The target is a secretion system C-terminal sorting domain-containing protein from Bacteroidota.

Target sequence, possibly one domain of the protein: MKKNYLLIIVLLTSTLSFGQLSNSEPRNGYNQIDGFAVYPNPITNGSFRISFTQGTTKELKVYDMLGKLVLAKNVRRNVLIKVDKLNPGIYILRVEEDGKKATRKLVIE

Starting antibody Fv, with the heavy (VH) and light (VL) chains each numbered sequentially: VH: EVQLVESGGGLVQPGGSLRLSCEASEIIGDLPLMNWVRQAPGKGLEWVSIIGAFDKINYADSVKGRFTISRDNSKNTMYLQMNSLRAEDTAVYYCARMGFGTYFDFWGQGTLVTVSS VL: QSVLTQPPSVSAAPGQKVTISCSGSSSNIGSNGVSWYQQLPGTAPKLLIYDNNKRPSGIPDRFSGSKSGTSATLGITGLQTGDEADYYCGTYGGSDSPLVFGGGTKLTVL

Folding the sequences together gives this model.
Amino acid sequence: MKKNYLLIIVLLTSTLSFGQLSNSEPRNGYNQIDGFAVYPNPITNGSFRISFTQGTTKELKVYDMLGKLVLAKNVRRNVLIKVDKLNPGIYILRVEEDGKKATRKLVIE
Amino acid sequence: EVQLVESGGGLVQPGGSLRLSCEASEIIGDLPLMNWVRQAPGKGLEWVSIIGAFDKINYADSVKGRFTISRDNSKNTMYLQMNSLRAEDTAVYYCARMGFGTYFDFWGQGTLVTVSS
Amino acid sequence: QSVLTQPPSVSAAPGQKVTISCSGSSSNIGSNGVSWYQQLPGTAPKLLIYDNNKRPSGIPDRFSGSKSGTSATLGITGLQTGDEADYYCGTYGGSDSPLVFGGGTKLTVL
């Protein structure tokens, strides 16, 4: 139940993000990475999990709202990302794999 | 390819106002990081203002309280309202889209603002 | 006064190589990606390099970028007369400024 709800939330968040992101990125390019999911969001306990279908290396980056890079990591599979050192607020997660890109709004409480 | 076109520059007296526009060929929404960058004649580039992700706004200290950035997504247009203009505001004003990681990937051709008596 | 220091000018002959330096600090260049811009006479700036060493589509590989410590370098090989321009580096400017530029370098191709 919760995992299906989290997938629906990620899809709804992704849809909302795409609606808000369309000005600078082609709509076709906002989520080009299979199985890309982020949860929980909002982040309440200083960490979130990110998952993918394929085990290939992905470049994961988190930016603040003015575009400053605040976290960078290379990941292959499902991974827990700690953000407990980031201030509460709104951030942008971007993931890149071989030219494919995905973008999500992150909310840290 | 994003195309950016500025307009609204001109000659104005000190203390006057101008409103610059930047029209984009694609929708500029909450996540495009849109900027104004200026260049005084014969000088280098100076960042002026950003309307960032989810309308986060900031200004260079030299223009805070006098300049206001905004956007109208229904018109794909960003604006810079410039009040209380000074001679040192004389410059070509560029609109520029910023990619994440703080770099400008697309620039307009600029609009000249001259502040002179 | 620029927090990023570039030489005011450089020159080299056609076909040669030139480098342009950009010196900053641990809080800007040392911790953040560097970008480079070309401004041909009478035109708007154009992005040449982002994220230290990446080229956007359409920029030939004779333009290269690198970063070491608190300094960044733009390299241009196979110089052409059309490369005469002003070149600016840029990086994160601090909490009050998302980006700061170097003072610019005028490249002359002799």

All structures and binding effects described here are predicted by computation rather than measured in a laboratory.

Q: Is the antibody predicted to bind the target better with heavy I50Y?

A: No, worse. In CDR-H2, heavy I50 rests against L66, a hydrophobic residue in a target loop. With the larger tyrosine, the complex cannot be modelled reliably, so there are no new contacts to explain the drop. The starting design remains the incumbent.

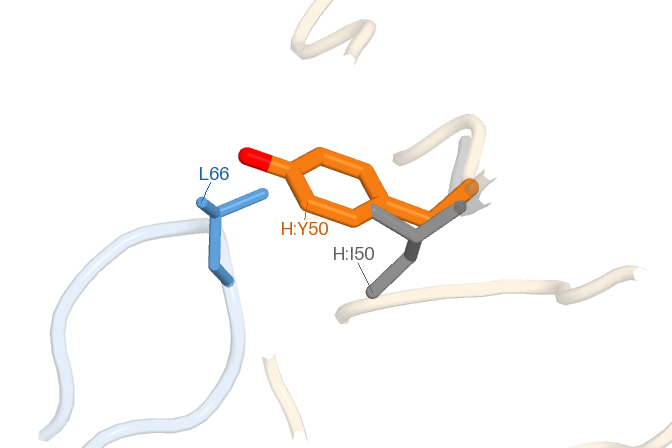
Heavy I50Y laid onto the earlier pose near target L66, with the old side chain gray, the new one orange and target residues blue. Here and below, any dashes link polar atoms that lie close in one sampled model; the description keeps to bonds found in a majority of the models.

Q: What are heavy E26Q and K56M expected to do to affinity?

A: Reduce it. Heavy E26 in CDR-H1 has no stable contact, whereas heavy K56 in CDR-H2 lies against target M65 and L66. That makes position 56 the likelier cause, but the edits come together and the mutant's placement is uncertain. Neither is kept.

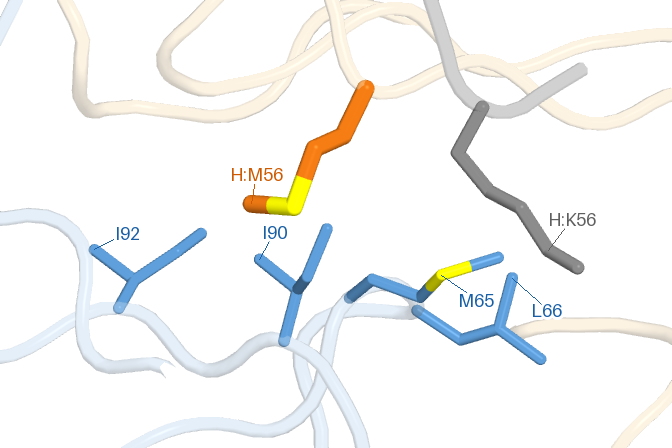
Heavy K56M with target M65, L66, I90 and I92.

Q: In which direction are heavy I27M and G101K predicted to shift affinity?

A: Steeply downward. Heavy I27 only grazes target R27, but heavy G101 in CDR-H3 forms a backbone-to-backbone hydrogen bond with target G67. Glycine permits a close approach that a long lysine could obstruct. This is only an inference, since the paired edits yield no dependable pose. The incumbent stays.

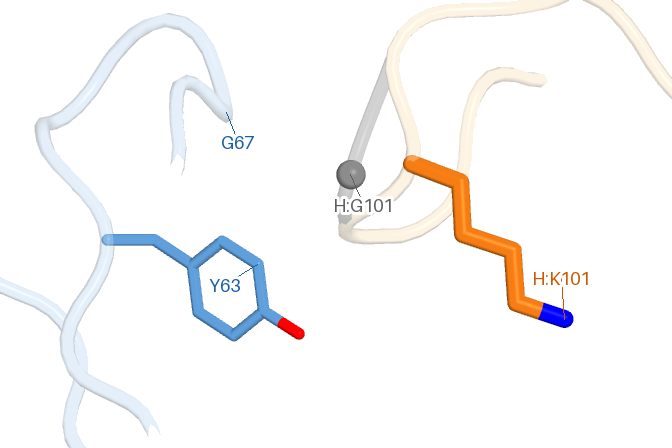
Heavy G101K with target Y63 and G67.

Q: Could heavy I50Y together with N58I give a tighter hold on the target?

A: Yes, the predicted hold is tighter. In CDR-H2, heavy I58 packs against target L66, which the asparagine only brushed. Heavy Y50 also meets L66 and hydrogen-bonds to the backbone of target M65. The pose moves: light Y92 gains contact with target L66 and a hydrogen bond to target D64, while heavy A53 loses its backbone bond and packing with M65.

Since I50Y alone ranks worse, N58I makes the difference in this setting, plausibly by giving the leucine a nonpolar partner. This mutant becomes the incumbent.

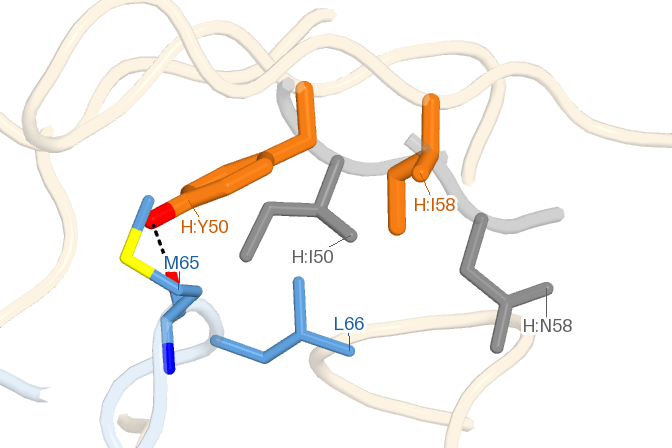
Heavy I50Y and N58I with target M65 and L66.

Q: Does heavy T102N leave predicted binding better or worse than the incumbent's?

A: Better. The threonine in CDR-H3 simply sits against target G67, while the asparagine hydrogen-bonds to the backbone at target L66 and K68. Its amide appears well suited to the loop's main chain, enough to outweigh losing heavy F54's contact with target M65 and light Y92's bond to target D64. The edit is carried forward.

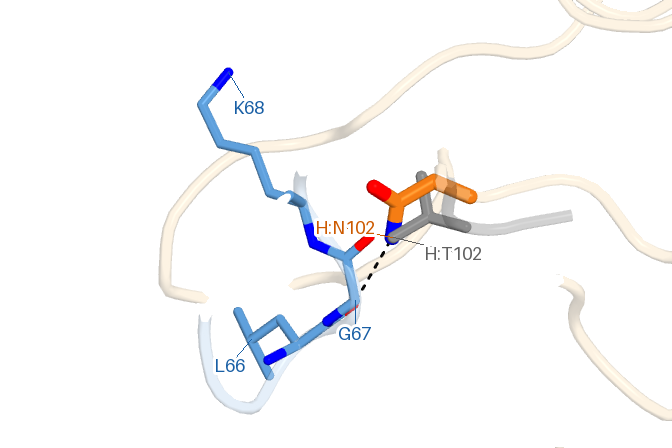
Heavy T102N with target L66, G67 and K68.

Q: Do heavy G29Y and F100L reduce predicted binding?

A: No, it holds. Position 29 in CDR-H1 makes no lasting contact as either residue. In CDR-H3, heavy L100 covers target strand residues Y63, I92 and R94 as the phenylalanine does, suggesting that this patch needs nonpolar bulk more than a ring. The pose shifts and heavy F54 regains target M65, but the incumbent is unchanged.

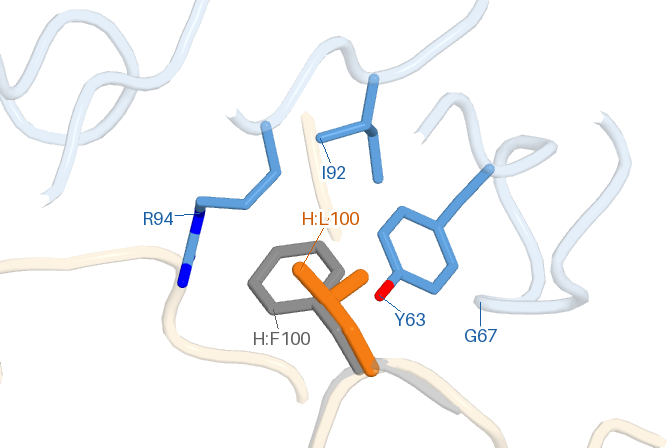
Heavy F100L with target Y63, G67, I92 and R94, the old binder laid onto the new pose.

Q: Is the antibody predicted to bind better with heavy G29H, P32R and Y50I?

A: Yes, better. Two CDR-H1 positions that had no stable contact now reach the target's N-terminal loop. Heavy H29 hydrogen-bonds to the backbone of target E25 and packs against target R27, while heavy R32 lies against E25. Back at isoleucine, heavy position 50 keeps target L66 but gives up its bond to the target M65 backbone.

In the altered pose, heavy A53 recovers its backbone bond and packing with M65, and heavy L31 meets target R27. Heavy D30 loses a salt bridge to target R94 and a hydrogen bond to target T103, and light Y92 leaves L66. No single edit can take the credit, and all three enter the incumbent.

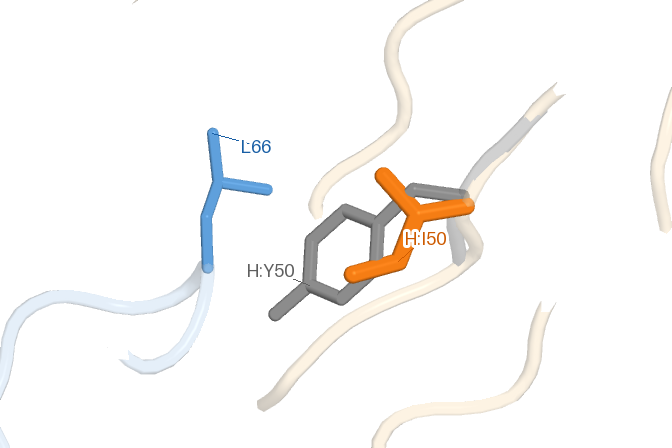
Heavy Y50I with target L66, the old binder laid onto the new pose.

Q: What does heavy H29Y do to computed affinity?

A: It leaves it about where it is. The histidine's hydrogen bond to the target E25 backbone disappears, but the tyrosine spreads across target S24 and P26 as well as R27. Broader packing seems to compensate for the lost bond. The incumbent keeps histidine.

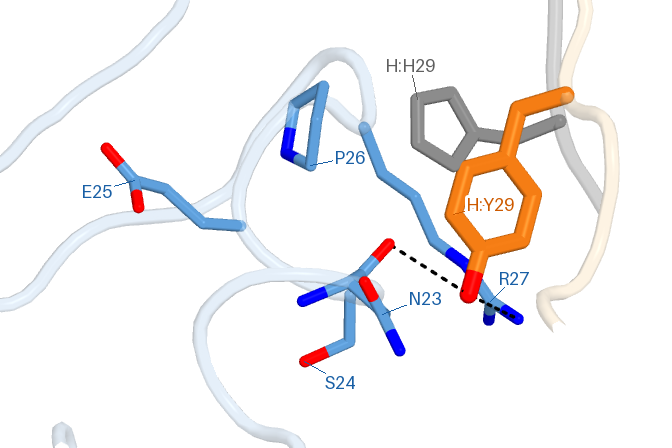
Heavy H29Y with target N23, S24, E25, P26 and R27.

Q: Which way do heavy D55G and F100Y move affinity?

A: Neither way; it is predicted to stay about level. Heavy position 55 in CDR-H2 has no persistent contact before or after. Heavy Y100 retains the phenylalanine's contacts with target Y63, G67, I92 and R94 and also reaches target E25. The hydroxyl apparently fits without adding much, and neither edit is adopted.

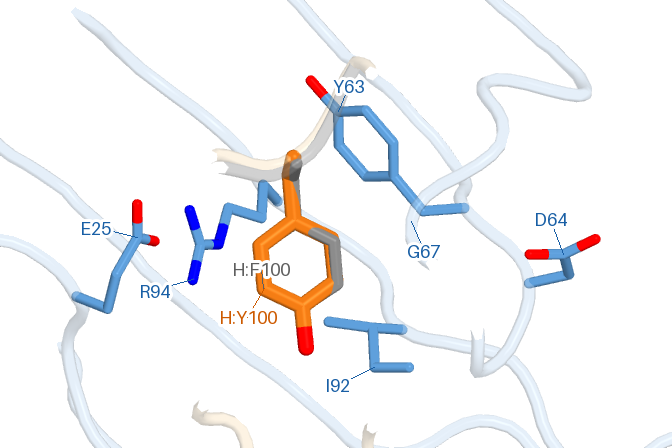
Heavy F100Y with target E25, Y63, D64, G67, I92 and R94.

Q: Could heavy L33P, heavy F100Y and light Y92V tighten the hold?

A: No, the modelled hold is far looser. Light Y92 in CDR-L3 packs against target K68, a contact the shorter valine loses. Heavy position 33 only skims the target's M65 loop with either residue, and heavy Y100 no longer meets target G67. As the pose changes, heavy L31 loses target R27 and I92, and heavy R32 loses target E25.

Because F100Y is tolerated in the previous mutant, suspicion falls on proline distorting CDR-H1, the missing light-chain ring, or both. The incumbent stands.

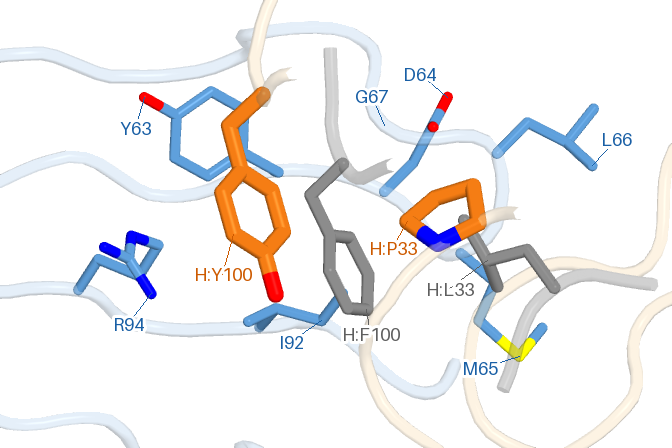
Heavy F100Y and L33P with target Y63, the D64 to G67 loop, I92 and R94.

Q: Do heavy E26S, heavy F54D and light S95G leave predicted binding better or worse?

A: Worse. Heavy F54 in CDR-H2 lies against target N28, I90, I92 and K105, but in the shifted pose the aspartate touches only target M65. A small charged group is a poor match for a pair of isoleucines, so this is the likeliest cause. Heavy position 26 remains out of contact, and light position 95 loses only a faint touch on target L66. All three edits are dropped.

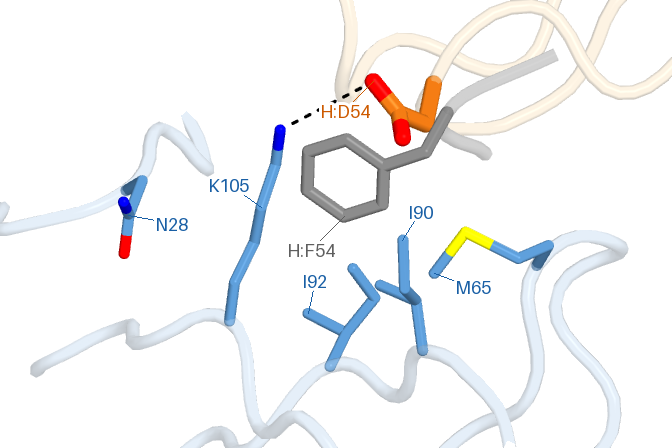
Heavy F54D with target N28, M65, I90, I92 and K105.

Q: Are heavy E26I, L33I and F54Y expected to reduce binding?

A: No, it should hold. Heavy Y54 keeps target I90 and K105, though not N28 or I92, and heavy R32 slips off target E25. Heavy I26 makes no stable contact, and heavy I33 skims the same target loop as the leucine. Retaining a ring at 54 may be why this mutant fares better than the one with aspartate. The incumbent remains.

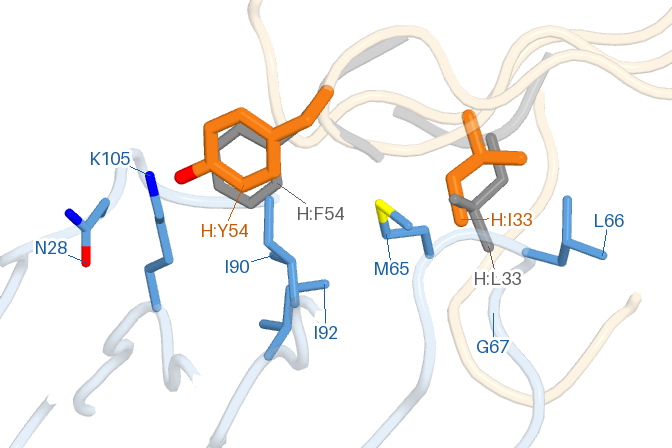
Heavy F54Y and L33I with target N28, M65, L66, G67, I90, I92 and K105.

Q: Does the antibody bind better with heavy G52D and F100W?

A: No, it is predicted to bind far worse. Heavy position 52 in CDR-H2 has only marginal contact with target M65 either way. Heavy W100 keeps the phenylalanine's partners and adds M65, but the pose moves. Heavy A53 loses its backbone bond to M65, and heavy L31 and R32 lose target R27 and E25, although light D51 gains a salt bridge to target K61. Either enlarged side chain could be crowding the site, and neither is kept.

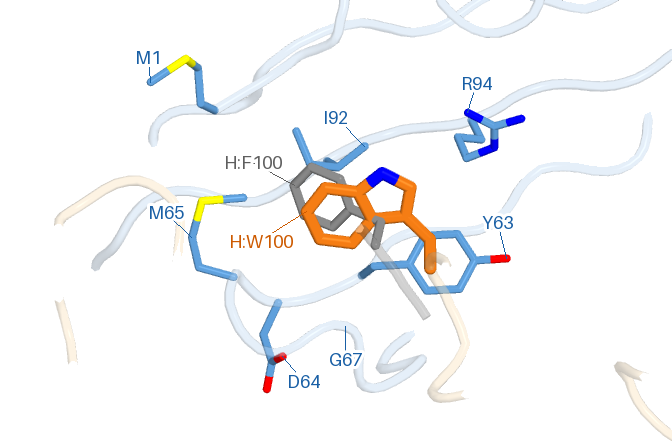
Heavy F100W with target Y63, D64, M65, G67, I92 and R94.

Q: What is the predicted effect of light N32D on affinity?

A: Little or none. In CDR-L1, the asparagine's hydrogen bond to target K68 becomes a salt bridge. A charged group costs more to pull out of water, which may cancel the added attraction. The incumbent keeps asparagine.

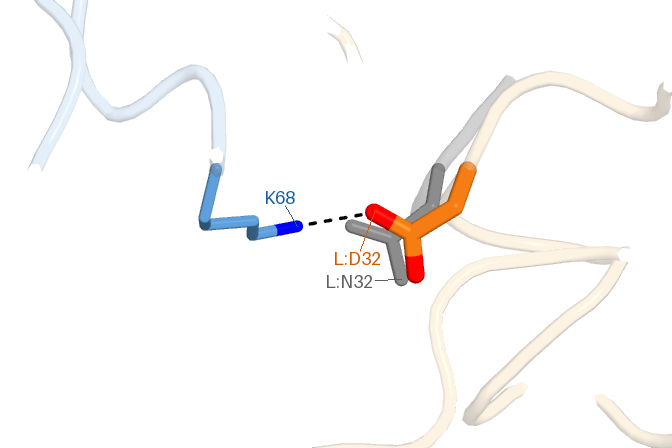
Light N32D with target K68.

Q: In which direction is heavy K56A expected to shift affinity?

A: Sharply downward. The lysine packs against target M65 and L66, whereas alanine reaches only L66. The antibody settles differently: heavy L31 trades target R27 and I92 for target K105 and a backbone hydrogen bond to target R94. Heavy R32 leaves target E25 and approaches the like-charged R94.

This lone edit suggests that the lysine helps seat the whole interface. Length may not be all that matters, since the earlier mutant with methionine here also ranks worse. The lysine stays.

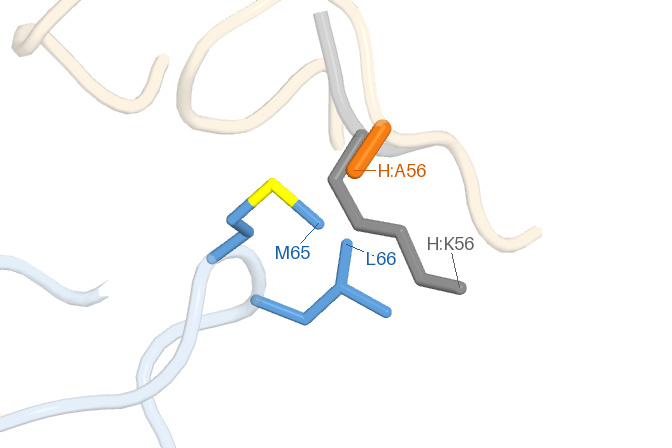
Heavy K56A with target M65 and L66, the old binder laid onto the new pose.

Q: Could heavy I50V and I58W strengthen the hold on the target?

A: No, the predicted hold is much weaker. Both isoleucines pack against target L66. The shorter valine hardly reaches it, while the tryptophan spans L66 and target M65. In the resulting pose, heavy H29 and L31 lose target R27 and heavy R32 loses target E25, though heavy D30 gains a salt bridge, a backbone bond and packing with R27. The fit around L66 seems sensitive to shape, but the two edits cannot be separated. Neither is adopted.

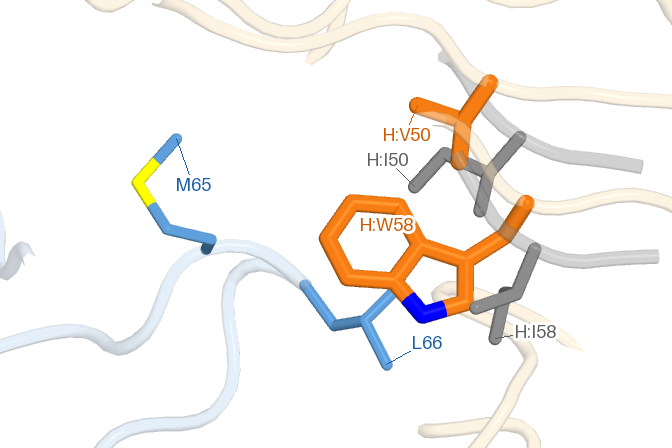
Heavy I58W and I50V with target M65 and L66.

The best design overall carries heavy G29H, P32R, N58I and T102N. It is predicted to bind far better than the start, with a confidently modelled interface.

Final sequence: VH: EVQLVESGGGLVQPGGSLRLSCEASEIIHDLRLMNWVRQAPGKGLEWVSIIGAFDKIIYADSVKGRFTISRDNSKNTMYLQMNSLRAEDTAVYYCARMGFGNYFDFWGQGTLVTVSS VL: QSVLTQPPSVSAAPGQKVTISCSGSSSNIGSNGVSWYQQLPGTAPKLLIYDNNKRPSGIPDRFSGSKSGTSATLGITGLQTGDEADYYCGTYGGSDSPLVFGGGTKLTVL

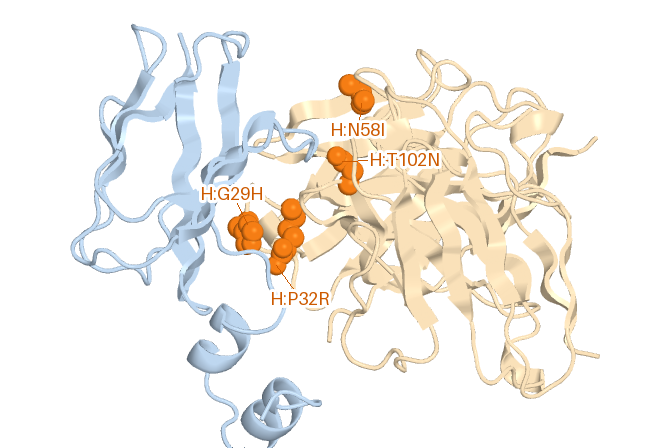
The whole final complex, with the target pale blue, the binder pale orange and side chains that differ from the start as orange spheres.

The predictions favor a close fit around the target loop from M65 to K68. Heavy I50, I58 and K56 surround L66, with the lysine also covering M65. Heavy A53 and G101 pair with the loop's backbone, and heavy N102 adds hydrogen bonds through its amide. Target K68 takes packing from light Y92 and a polar partner at light 32, either asparagine or aspartate.

On the target's strands, the predictions favor nonpolar bulk: a ring at heavy 54 over I90 and K105, and phenylalanine, tyrosine or leucine at heavy 100 over Y63, I92 and R94. Along the target's N-terminal loop, they favor histidine or tyrosine at heavy 29, supported by heavy L31 and R32.

The clearest edit to avoid is trimming heavy K56 to alanine. The predictions also disfavor mutants that replace heavy G52 or G101 with charged residues, or that put proline at heavy 33, aspartate at heavy 54, tryptophan at heavy 58 or 100, or valine at heavy 50 or light 92, though each of these is seen only alongside other edits.